# Tuning a minibinder against a Winogradskyella DUF1569 protein

The target is a DUF1569 domain-containing protein from Winogradskyella.

Target sequence: MKQLDKLQELLSEIEKHIPNFEVQNSKVSKSSIGWHLDHSLKVVNGILGVLDENPNPNKKPLKLLGRLFLFFGYIPRGKGTAPKVVRPPEHILLIDIEQQLDDAKAKANQLHQIAESAMFTHPYFGSLSKKQSIRFIEVHTKHHLKIIDDILNKNPS

Starting binder: SDEEEDEKLEDLKAEIGKEFGPDIKLFKLAMKVLEIVVKGDDETPDDVDFSPEEKETLMAAFKKLLQ

Predicted structure:
């Protein structure tokens, strides 16, 4: 499954950055690499967990703007769209990142067991199908991995 | 789809006509993208034959028109 391969590749990229979880660069982000890793893994585990809990009959359709953003791979701006449940704690522990990564890998390996009728309701985008939810995970994770790369590679002036 | 989303779609088509009308190829690509995103749940850029330049142009234009 193409989406499974992409998800596994993204989790491998997350894993490569774990040793740098304390690194910060305020010119790029107010948050450390660890924050971005923890936040990304919470989103992966949260969405896959909801999908695994079986079909959501929520009929609120994905809005046209959201469909176009997901098609092109854009994330809407603003932290105000992220639920509190996916917000990293003030003190981010390495063991918590590692455990969340293991959980995400396990859920990814069981992706074929999630019903094709499963849905996830996003606060901004509305109801996402299984395929749209995995696409959102891809777009969201790539967004934070790009920030992590910038934290590592951009020099402060 | 509800009546508000249908009105937004028609407004977007009109704006695409204004933005891309002189460029028939970009207009057809924009309308193809709209067809895909309206039609179904399985939406990816891989389903459209974009050049890299065309993809960037359409992405920038849709972002501008929808914001």
């Amino acid at each position: 499954m193409k989406q499974l391969d992409k998800l596994q590749e993204l989790l491998s990229e997350i894993e490569k950055h774990i040793p740098n979880f304390e690194v910060q660069n305020s010119k790029v982000s107010k948050s450390s690499i660890g924050w971005h890793l923890d936040h990304s893994l919470k989103v992966v585990n949260g969405i896959l967990g909801v999908l695994d809990e079986n079909p959501n009959p929520n009929k609120k359709p994905l809005k046209l703007l959201g469909r176009l953003f997901l098609f092109f791979g854009y994330i809407p701006r603003g932290k105000g769209t992220a639920p509190k449940v996916v917000r990293p704690p003030e003190h981010i522990l390495l063991i918590d990142i590692e455990q969340q990564l293991d959980d995400a890998k396990a859920k990814a390996n069981q992706l074929h067991q999630i019903a094709e009728s499963a849905m996830f309701t996003h606060p901004y985008f509305g109801s996402l199908s299984k395929k749209q939810s995995i696409r959102f995970i891809e777009v969201h994770t790539k967004h934070h991995l790009k920030i992590i790369d910038d934290i590592l590679n951009k020099n402060p002036s | 789809s509800d009546e508000e989303e249908d009105e937004k779609l028609e407004d977007l088509k009109a704006e695409i006509g204004k933005e891309f009308g002189p460029d028939i190829k970009l207009f057809k690509l924009a309308m193809k993208v709209l067809e895909i995103v309206v039609k179904g749940d399985d939406e990816t850029p891989d389903d459209v034959d974009f050049s890299p330049e065309e993809k960037e142009t359409l992405m920038a234009a849709f972002k501008k028109l929808l914001q």

None of these binders has been made or assayed, so every structure and binding effect is a prediction.

## 1. P45L

What happens when Pro45, in a binder loop, becomes leucine? P45L is expected to enhance affinity greatly. The proline touches only the target's Phe71, whereas Leu45 reaches both Phe71 and Phe72 and forms a backbone-to-backbone hydrogen bond with Phe71. Leucine offers a longer nonpolar side chain and a backbone NH that proline lacks, and either may help. This candidate becomes the parent sequence, on which new mutations are made.

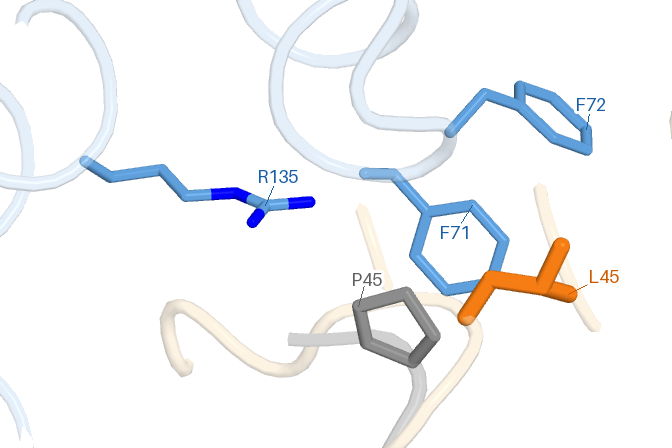
P45L beside target Phe71, Phe72 and Arg135, with the old side chain gray, the new one orange and target residues blue. Dashes in these pictures mark polar contacts in a single prediction; some don't hold up in repeat predictions, and the text doesn't count them.

## 2. E5I/E43Y/L45K

How does the binder fare with E5I/E43Y/L45K, which alters helix 1 and the loop? It ranks far lower, and no reliable bound structure emerges. In the parent sequence, Glu5 meets target Lys63 and Leu64, Glu43 grazes Phe71, and Leu45 rests on Phe71 and Phe72. A charged lysine plausibly suits those rings poorly, but the three effects cannot be separated.

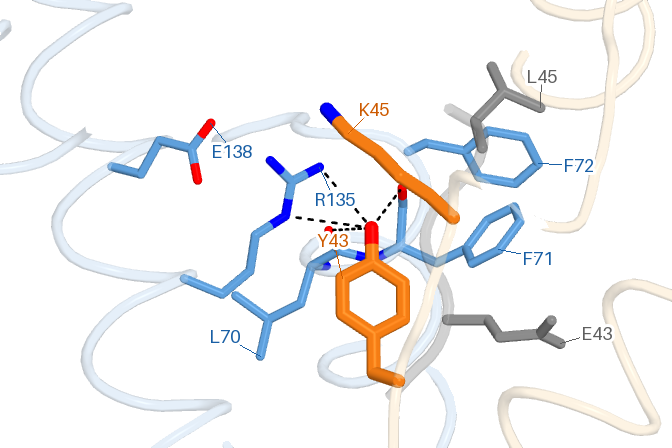
L45K and E43Y with target Leu70, Phe71, Phe72, Arg135 and Glu138.

## 3. K8Q/A30M/E43L

What comes of K8Q/A30M/E43L, spread over helix 1, helix 2 and the loop? The candidate ranks far higher, and all three mutations enter the parent sequence. Where binder Lys8 only brushes target Leu64, Gln8 lies against Lys63 and Leu64 and hydrogen-bonds to the Leu64 backbone. Binder Glu5 shifts into a salt bridge with target Arg67, and binder Leu12 picks up target Leu68.

Position 30 has no lasting target contact before or after, and position 43 still only grazes Phe71. Although the visible gains cluster in helix 1, this comparison cannot assign credit to any one mutation.

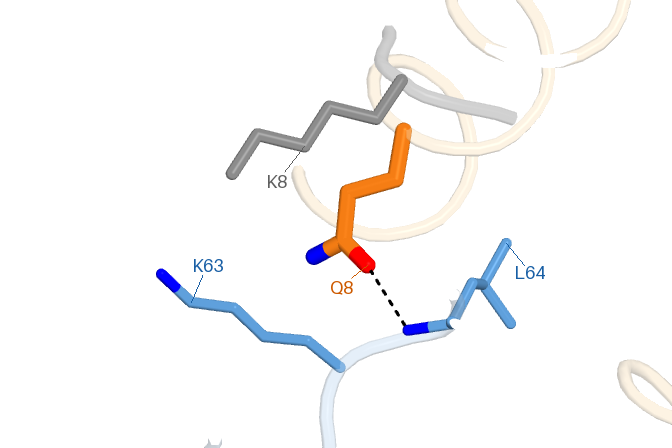
K8Q next to target Lys63 and Leu64.

## 4. F62H

Can histidine stand in for Phe62 on binder helix 3? F62H is expected to reduce affinity. His62 keeps the contacts with target Leu68, Phe69, Phe72 and Tyr74, and even adds a hydrogen bond to the Tyr74 backbone. That bond probably fails to repay the cost of placing a smaller, more polar ring among hydrophobic side chains.

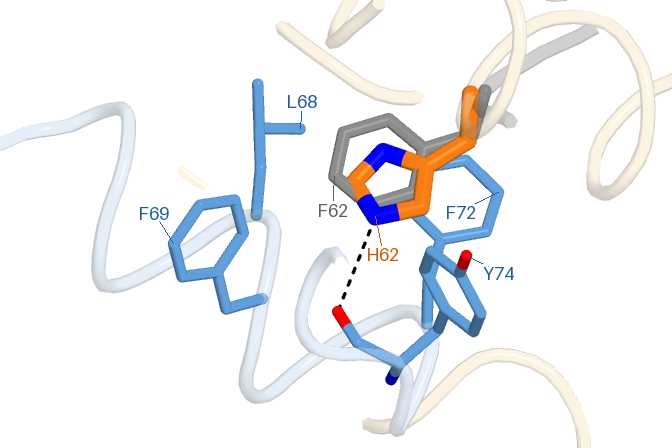
F62H among target Leu68, Phe69, Phe72 and Tyr74.

## 5. L43K/L58I/K63A

What if the loop and helix 3 change together, as in L43K/L58I/K63A? A large reduction in affinity is predicted. Lys43, like the leucine it replaces, hardly meets target Phe71. Ile58 loses most of the contact with target Phe72, and trimming the binder's Lys63 to alanine removes its contact with target Tyr74. Thinner coverage of these two rings may contribute to the loss.

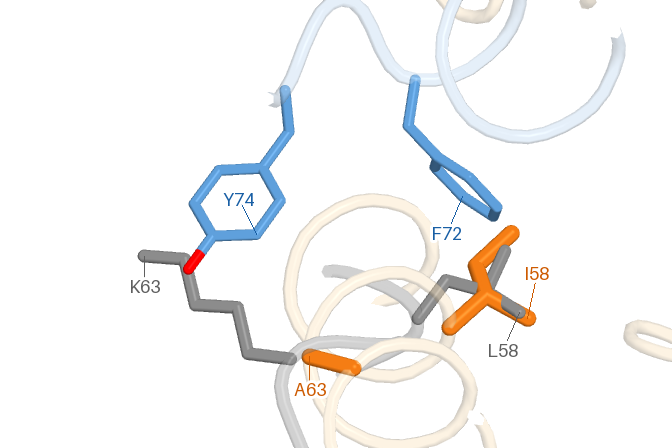
L58I and K63A near target Phe72 and Tyr74.

## 6. V33M/T44D/L66W

How does V33M/T44D/L66W do, with two larger helix residues and a new charge in the loop? It ranks far below the parent sequence. Met33 adds target Leu68 to its contacts with Phe71 and Phe72, and Asp44 gains salt bridges to target Lys6 and Arg135. Trp66 keeps target Phe69 but trades Tyr74 and Pro76 for Leu65, while binder Leu34 leaves Leu68. The added bulk may disturb the fit by more than the new contacts return.

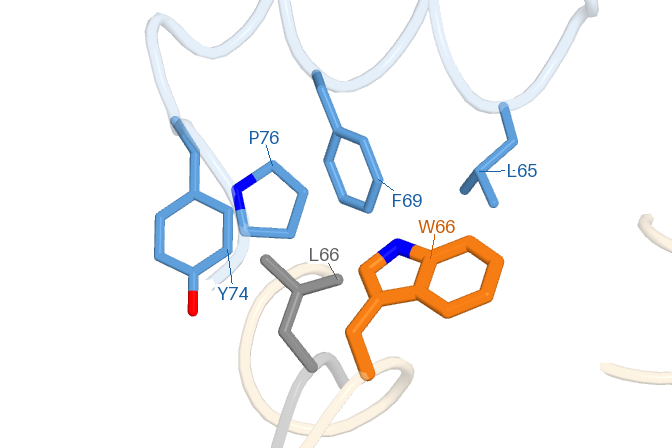
L66W with target Leu65, Phe69, Tyr74 and Pro76.

## 7. F62I

Would isoleucine serve at binder position 62? F62I ranks lower. Phenylalanine spans target Leu68, Phe69, Phe72 and Tyr74, but Ile62 reaches only Phe72, and the binder's Leu45 and Leu58 both lose that ring. Read alongside the histidine result, this suggests that the site favors a side chain that is both large and nonpolar.

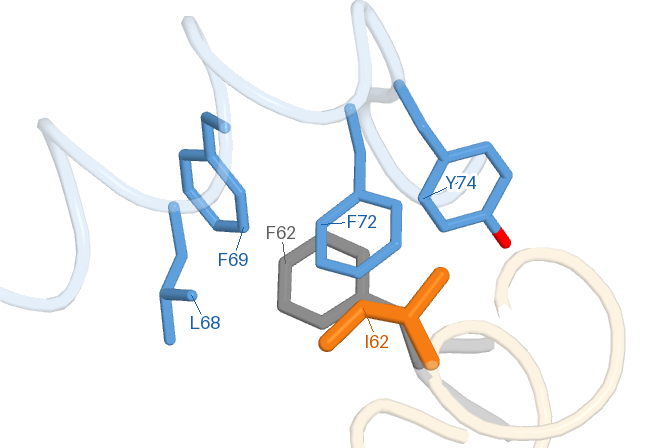
F62I facing target Leu68, Phe69, Phe72 and Tyr74.

## 8. Q8K/L43E/L45K

What follows from Q8K/L43E/L45K, which restores two starting residues and puts lysine at position 45? Affinity is expected to fall sharply. None of the new residues stays in contact with the target. Position 8 lets go of target Lys63 and Leu64, and position 45 loses both phenylalanines along with the backbone hydrogen bond. Losing Leu45 is a reasonable suspect, given its earlier benefit, though it is not isolated here.

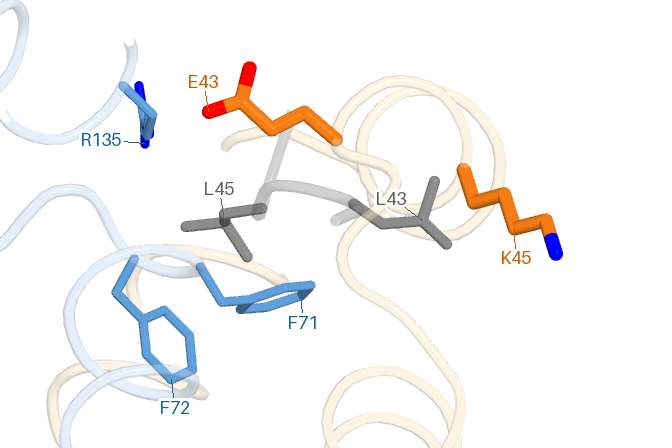
L43E and L45K with target Phe71, Phe72 and Arg135.

## 9. E5D/Q8T/V33Y

Where does E5D/Q8T/V33Y land, with shorter side chains on helix 1 and a ring on helix 2? It ranks much lower. Asp5 gives up the salt bridge to target Arg67 and bonds to the Leu64 backbone, while Thr8 retains only a contact with Leu64. Unlike valine, Tyr33 fails to settle against target Phe71 and Phe72, and binder Ile36 also loses Phe71. Tyrosine may be too large here, although the helix 1 mutations could share responsibility.

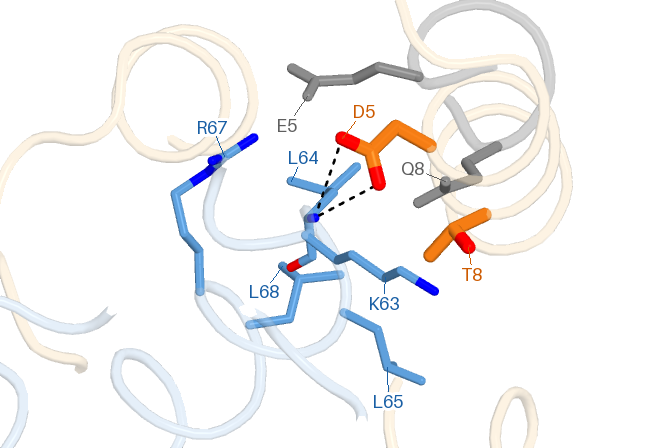
E5D and Q8T near target Lys63, Leu64 and Arg67, with the old binder overlaid on the new pose.

## 10. L34W/L45G/L58Y

What is the effect of replacing three binder leucines through L34W/L45G/L58Y? The candidate ranks far lower and cannot be placed on the target with confidence. In the parent sequence these leucines cover target Leu68, Phe71 and Phe72. Glycine removes a side chain and loosens the loop, and the two aromatic residues could crowd the interface, but there is no dependable structure to check either idea.

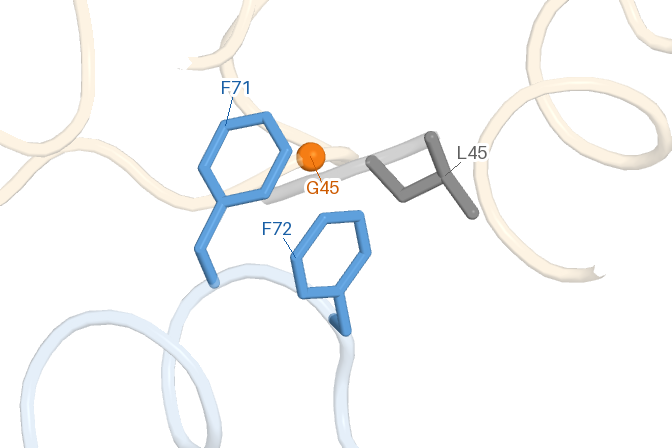
L45G beside target Phe71 and Phe72.

## 11. E5I

Does it matter if Glu5 on binder helix 1 alone becomes isoleucine? E5I leaves predicted affinity about the same. The salt bridge with target Arg67 disappears, while Ile5 keeps Leu64 and adds Pro61. Either the nonpolar contact compensates or the salt bridge is worth little, as is common for charge pairs near water. The parent sequence keeps Glu5.

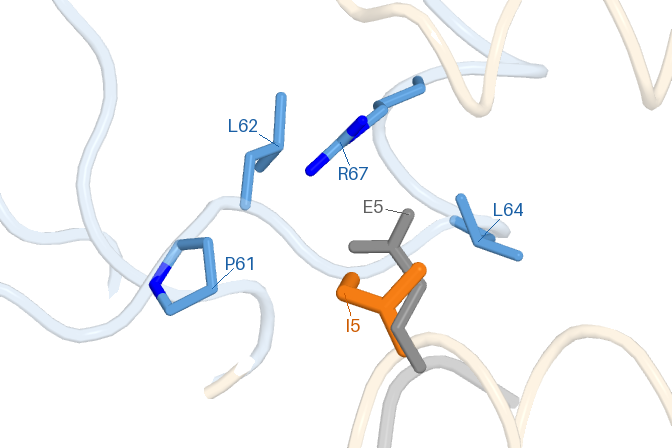
E5I with target Pro61, Leu62, Leu64 and Arg67.

## 12. Q8F/F62I/L66F

What if Q8F/F62I/L66F removes one phenylalanine and adds two elsewhere? This combination is expected to reduce affinity. Phe8 contacts target Leu64 and Leu65 without glutamine's hydrogen bond, Ile62 loses target Phe69, and Phe66 gains target Leu65 and Leu68 while giving up Tyr74. Since F62I also ranks lower alone, the added rings apparently do not make up for it.

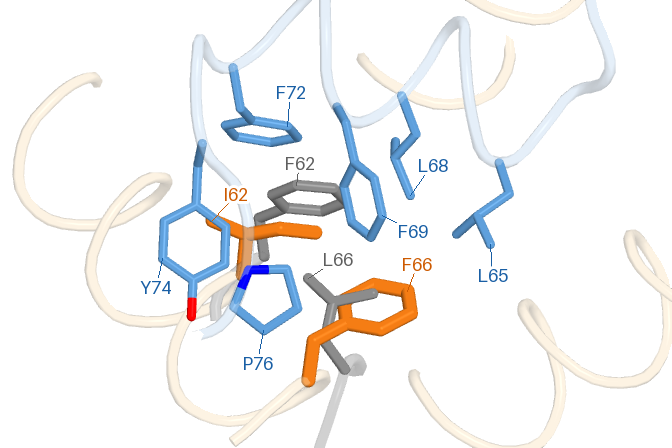
L66F and F62I against target Leu65, Leu68, Phe69, Phe72, Tyr74 and Pro76.

## 13. V37D

How does aspartate compare with Val37, a helix 2 residue beside the target's Arg67? V37D ranks lower. Valine nestles against Arg67, Leu68 and Phe71, and its backbone hydrogen-bonds to Arg67. Asp37 forms a salt bridge with the arginine but loses that backbone bond and both hydrophobic neighbors, and binder Gln8 disengages too. Nonpolar fit seems to matter more here than pairing charges.

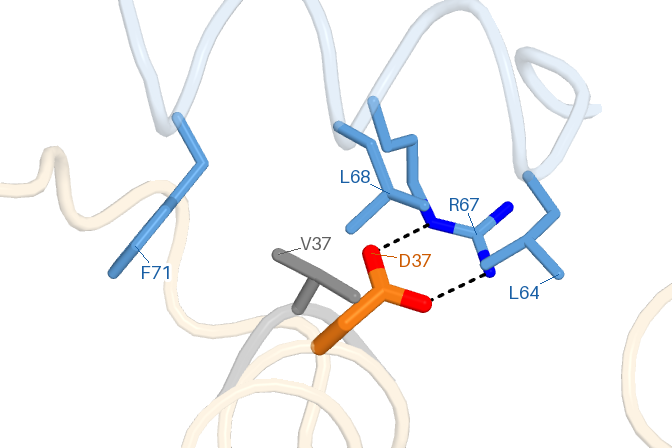
V37D among target Leu64, Arg67, Leu68 and Phe71.

## 14. D42N

What does removing a charge from the binder loop with D42N do? The ranking is essentially unchanged, and Asp42 stays. Asparagine preserves the hydrogen bond to target Gln132 but no longer leans on Lys131. Neither that contact nor the negative charge appears to contribute much.

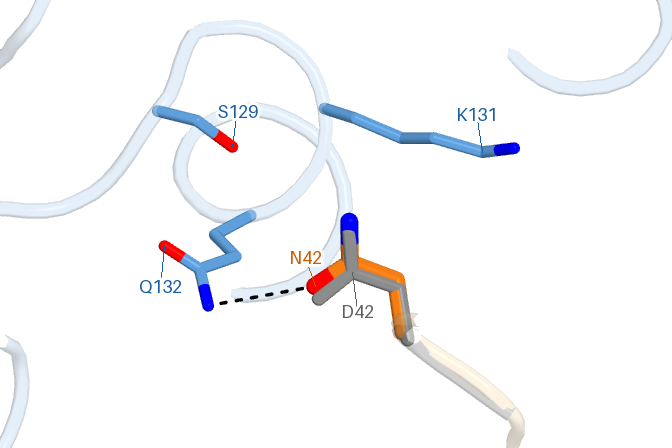
D42N near target Ser129, Lys131 and Gln132.

## 15. I16V/P22G/T57K

Do mutations away from the interface, namely I16V/P22G/T57K, make a difference? They are expected to reduce affinity substantially. None of these binder positions holds a target contact before or after, so direct interactions do not explain the result. Binder Glu5 and Gln8 do lose contacts around target Lys63 and Leu64, perhaps because the binder's own fold shifts or becomes more flexible.

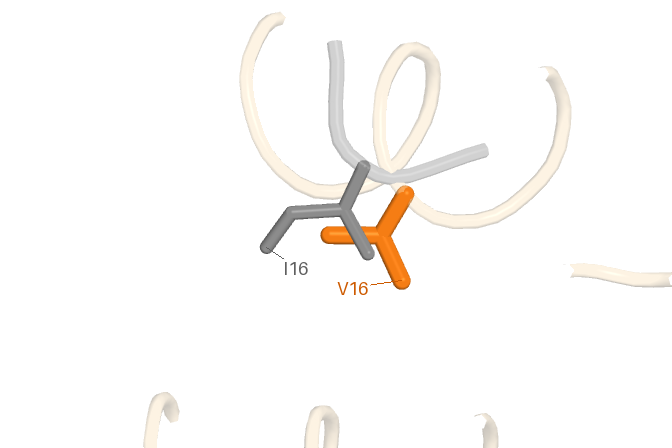
I16V, with no target residue near enough to be drawn.

## 16. L58R

Can arginine take the place of Leu58 on binder helix 3? L58R ranks far lower. Both side chains touch target Phe72, though with arginine the binder's Glu5 and Gln8 no longer rest against target Leu64. A likely cost is placing a long, charged group in nonpolar surroundings, which may also disturb how the helices sit.

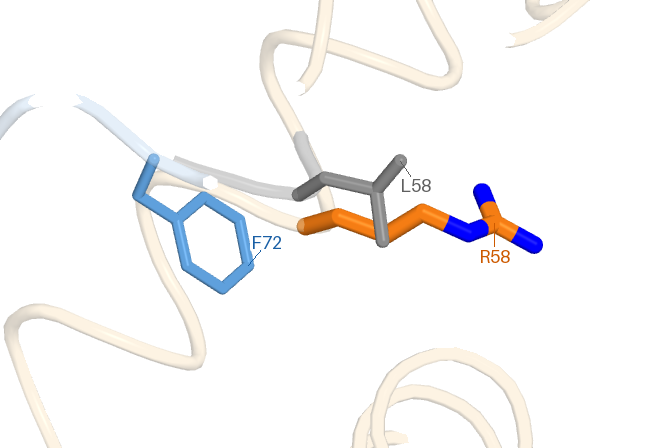
L58R beside target Phe72.

## 17. L12F

What does a larger hydrophobic residue at binder position 12 bring? With L12F, expected affinity hardly moves. On helix 1, Phe12 keeps target Leu64 and Leu68 and adds Leu65. However, binder Ile36 loses target Phe71, and binder Val37 loses its backbone bond to Arg67. The gains and losses may cancel, and Leu12 is retained.

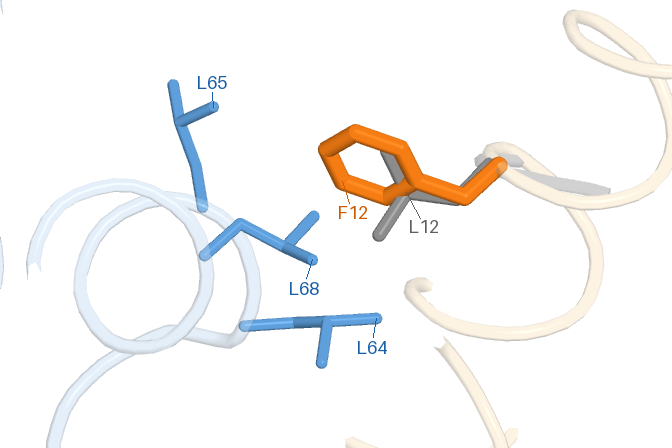
L12F with target Leu64, Leu65 and Leu68.

## 18. Q8K

What happens if binder Gln8 alone returns to lysine? Q8K ranks about level with the parent sequence, which keeps Gln8. Lys8 only skims target Leu64, but binder Glu5 leaves Arg67 and takes over the contact with target Lys63 and the bond to the Leu64 backbone. Gln8 therefore looks dispensable. The gain in candidate 3 may owe more to A30M, E43L or both, in a way their contacts do not reveal.

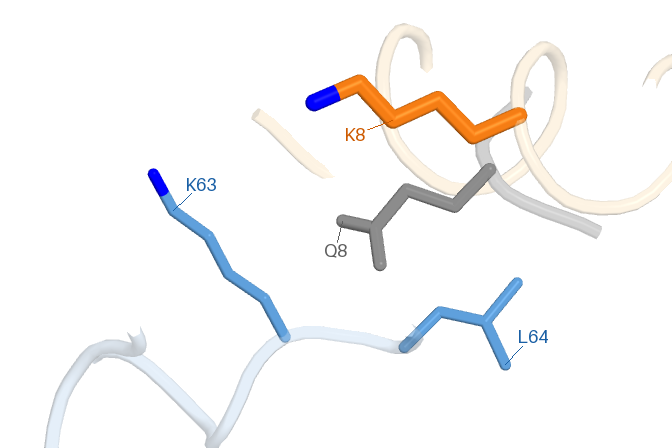
Q8K next to target Lys63 and Leu64.

## 19. L58I

Are leucine and isoleucine interchangeable at binder position 58? L58I is expected to reduce affinity. Ile58 still meets target Phe72, but binder Glu5, Gln8 and Val37 lose interactions with target Leu64, Lys63 and Arg67, respectively. Isoleucine branches closer to the backbone and suits helices less well, so shape probably matters here, though the penalty is milder than for arginine.

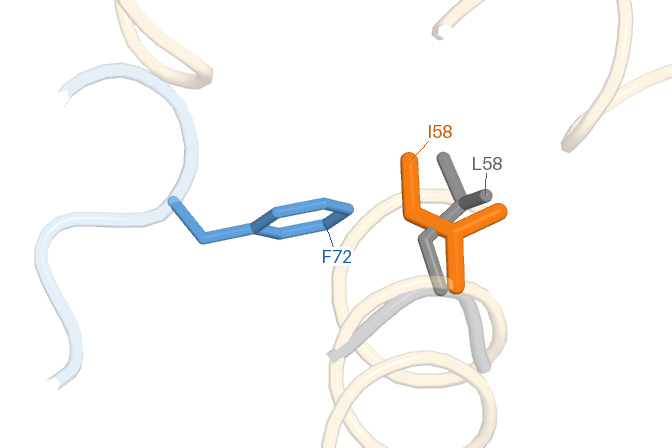
L58I beside target Phe72.

## What this target wants from a binder

The best design overall is candidate 3, which carries K8Q/A30M/E43L/P45L. It ranks far higher than the starting binder, and its interface is predicted with confidence.

Final binder: SDEEEDEQLEDLKAEIGKEFGPDIKLFKLMMKVLEIVVKGDDLTLDDVDFSPEEKETLMAAFKKLLQ

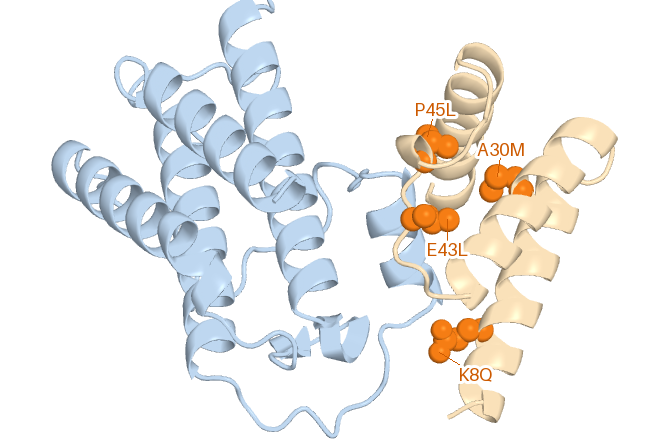
The final complex, with the target pale blue, the binder pale orange and side chains that differ from the start as orange spheres.

The predictions favor close nonpolar coverage of the target's Leu64, Leu68, Phe69, Phe71, Phe72 and Tyr74. Single mutations give the clearest support for four binder positions. Leucine at 45 covers Phe71 and Phe72 and allows a backbone hydrogen bond. Phenylalanine at 62 supplies a large nonpolar ring, leucine at 58 fits beside Phe72 better than isoleucine or arginine, and valine at 37 suits Leu68 and Phe71 better than aspartate. Binder Val33, Leu34 and Leu66 extend this surface, although they are changed only in combinations.

The edges of the interface look more forgiving, with binder positions 5, 8, 12 and 42 each accepting a substitution at little predicted cost. The predictions disfavor charged or polar side chains in the hydrophobic center, even when they add a salt bridge or hydrogen bond, and combinations that add bulk there also rank lower. Residues outside the interface deserve care as well, since changing them can sharply reduce predicted affinity.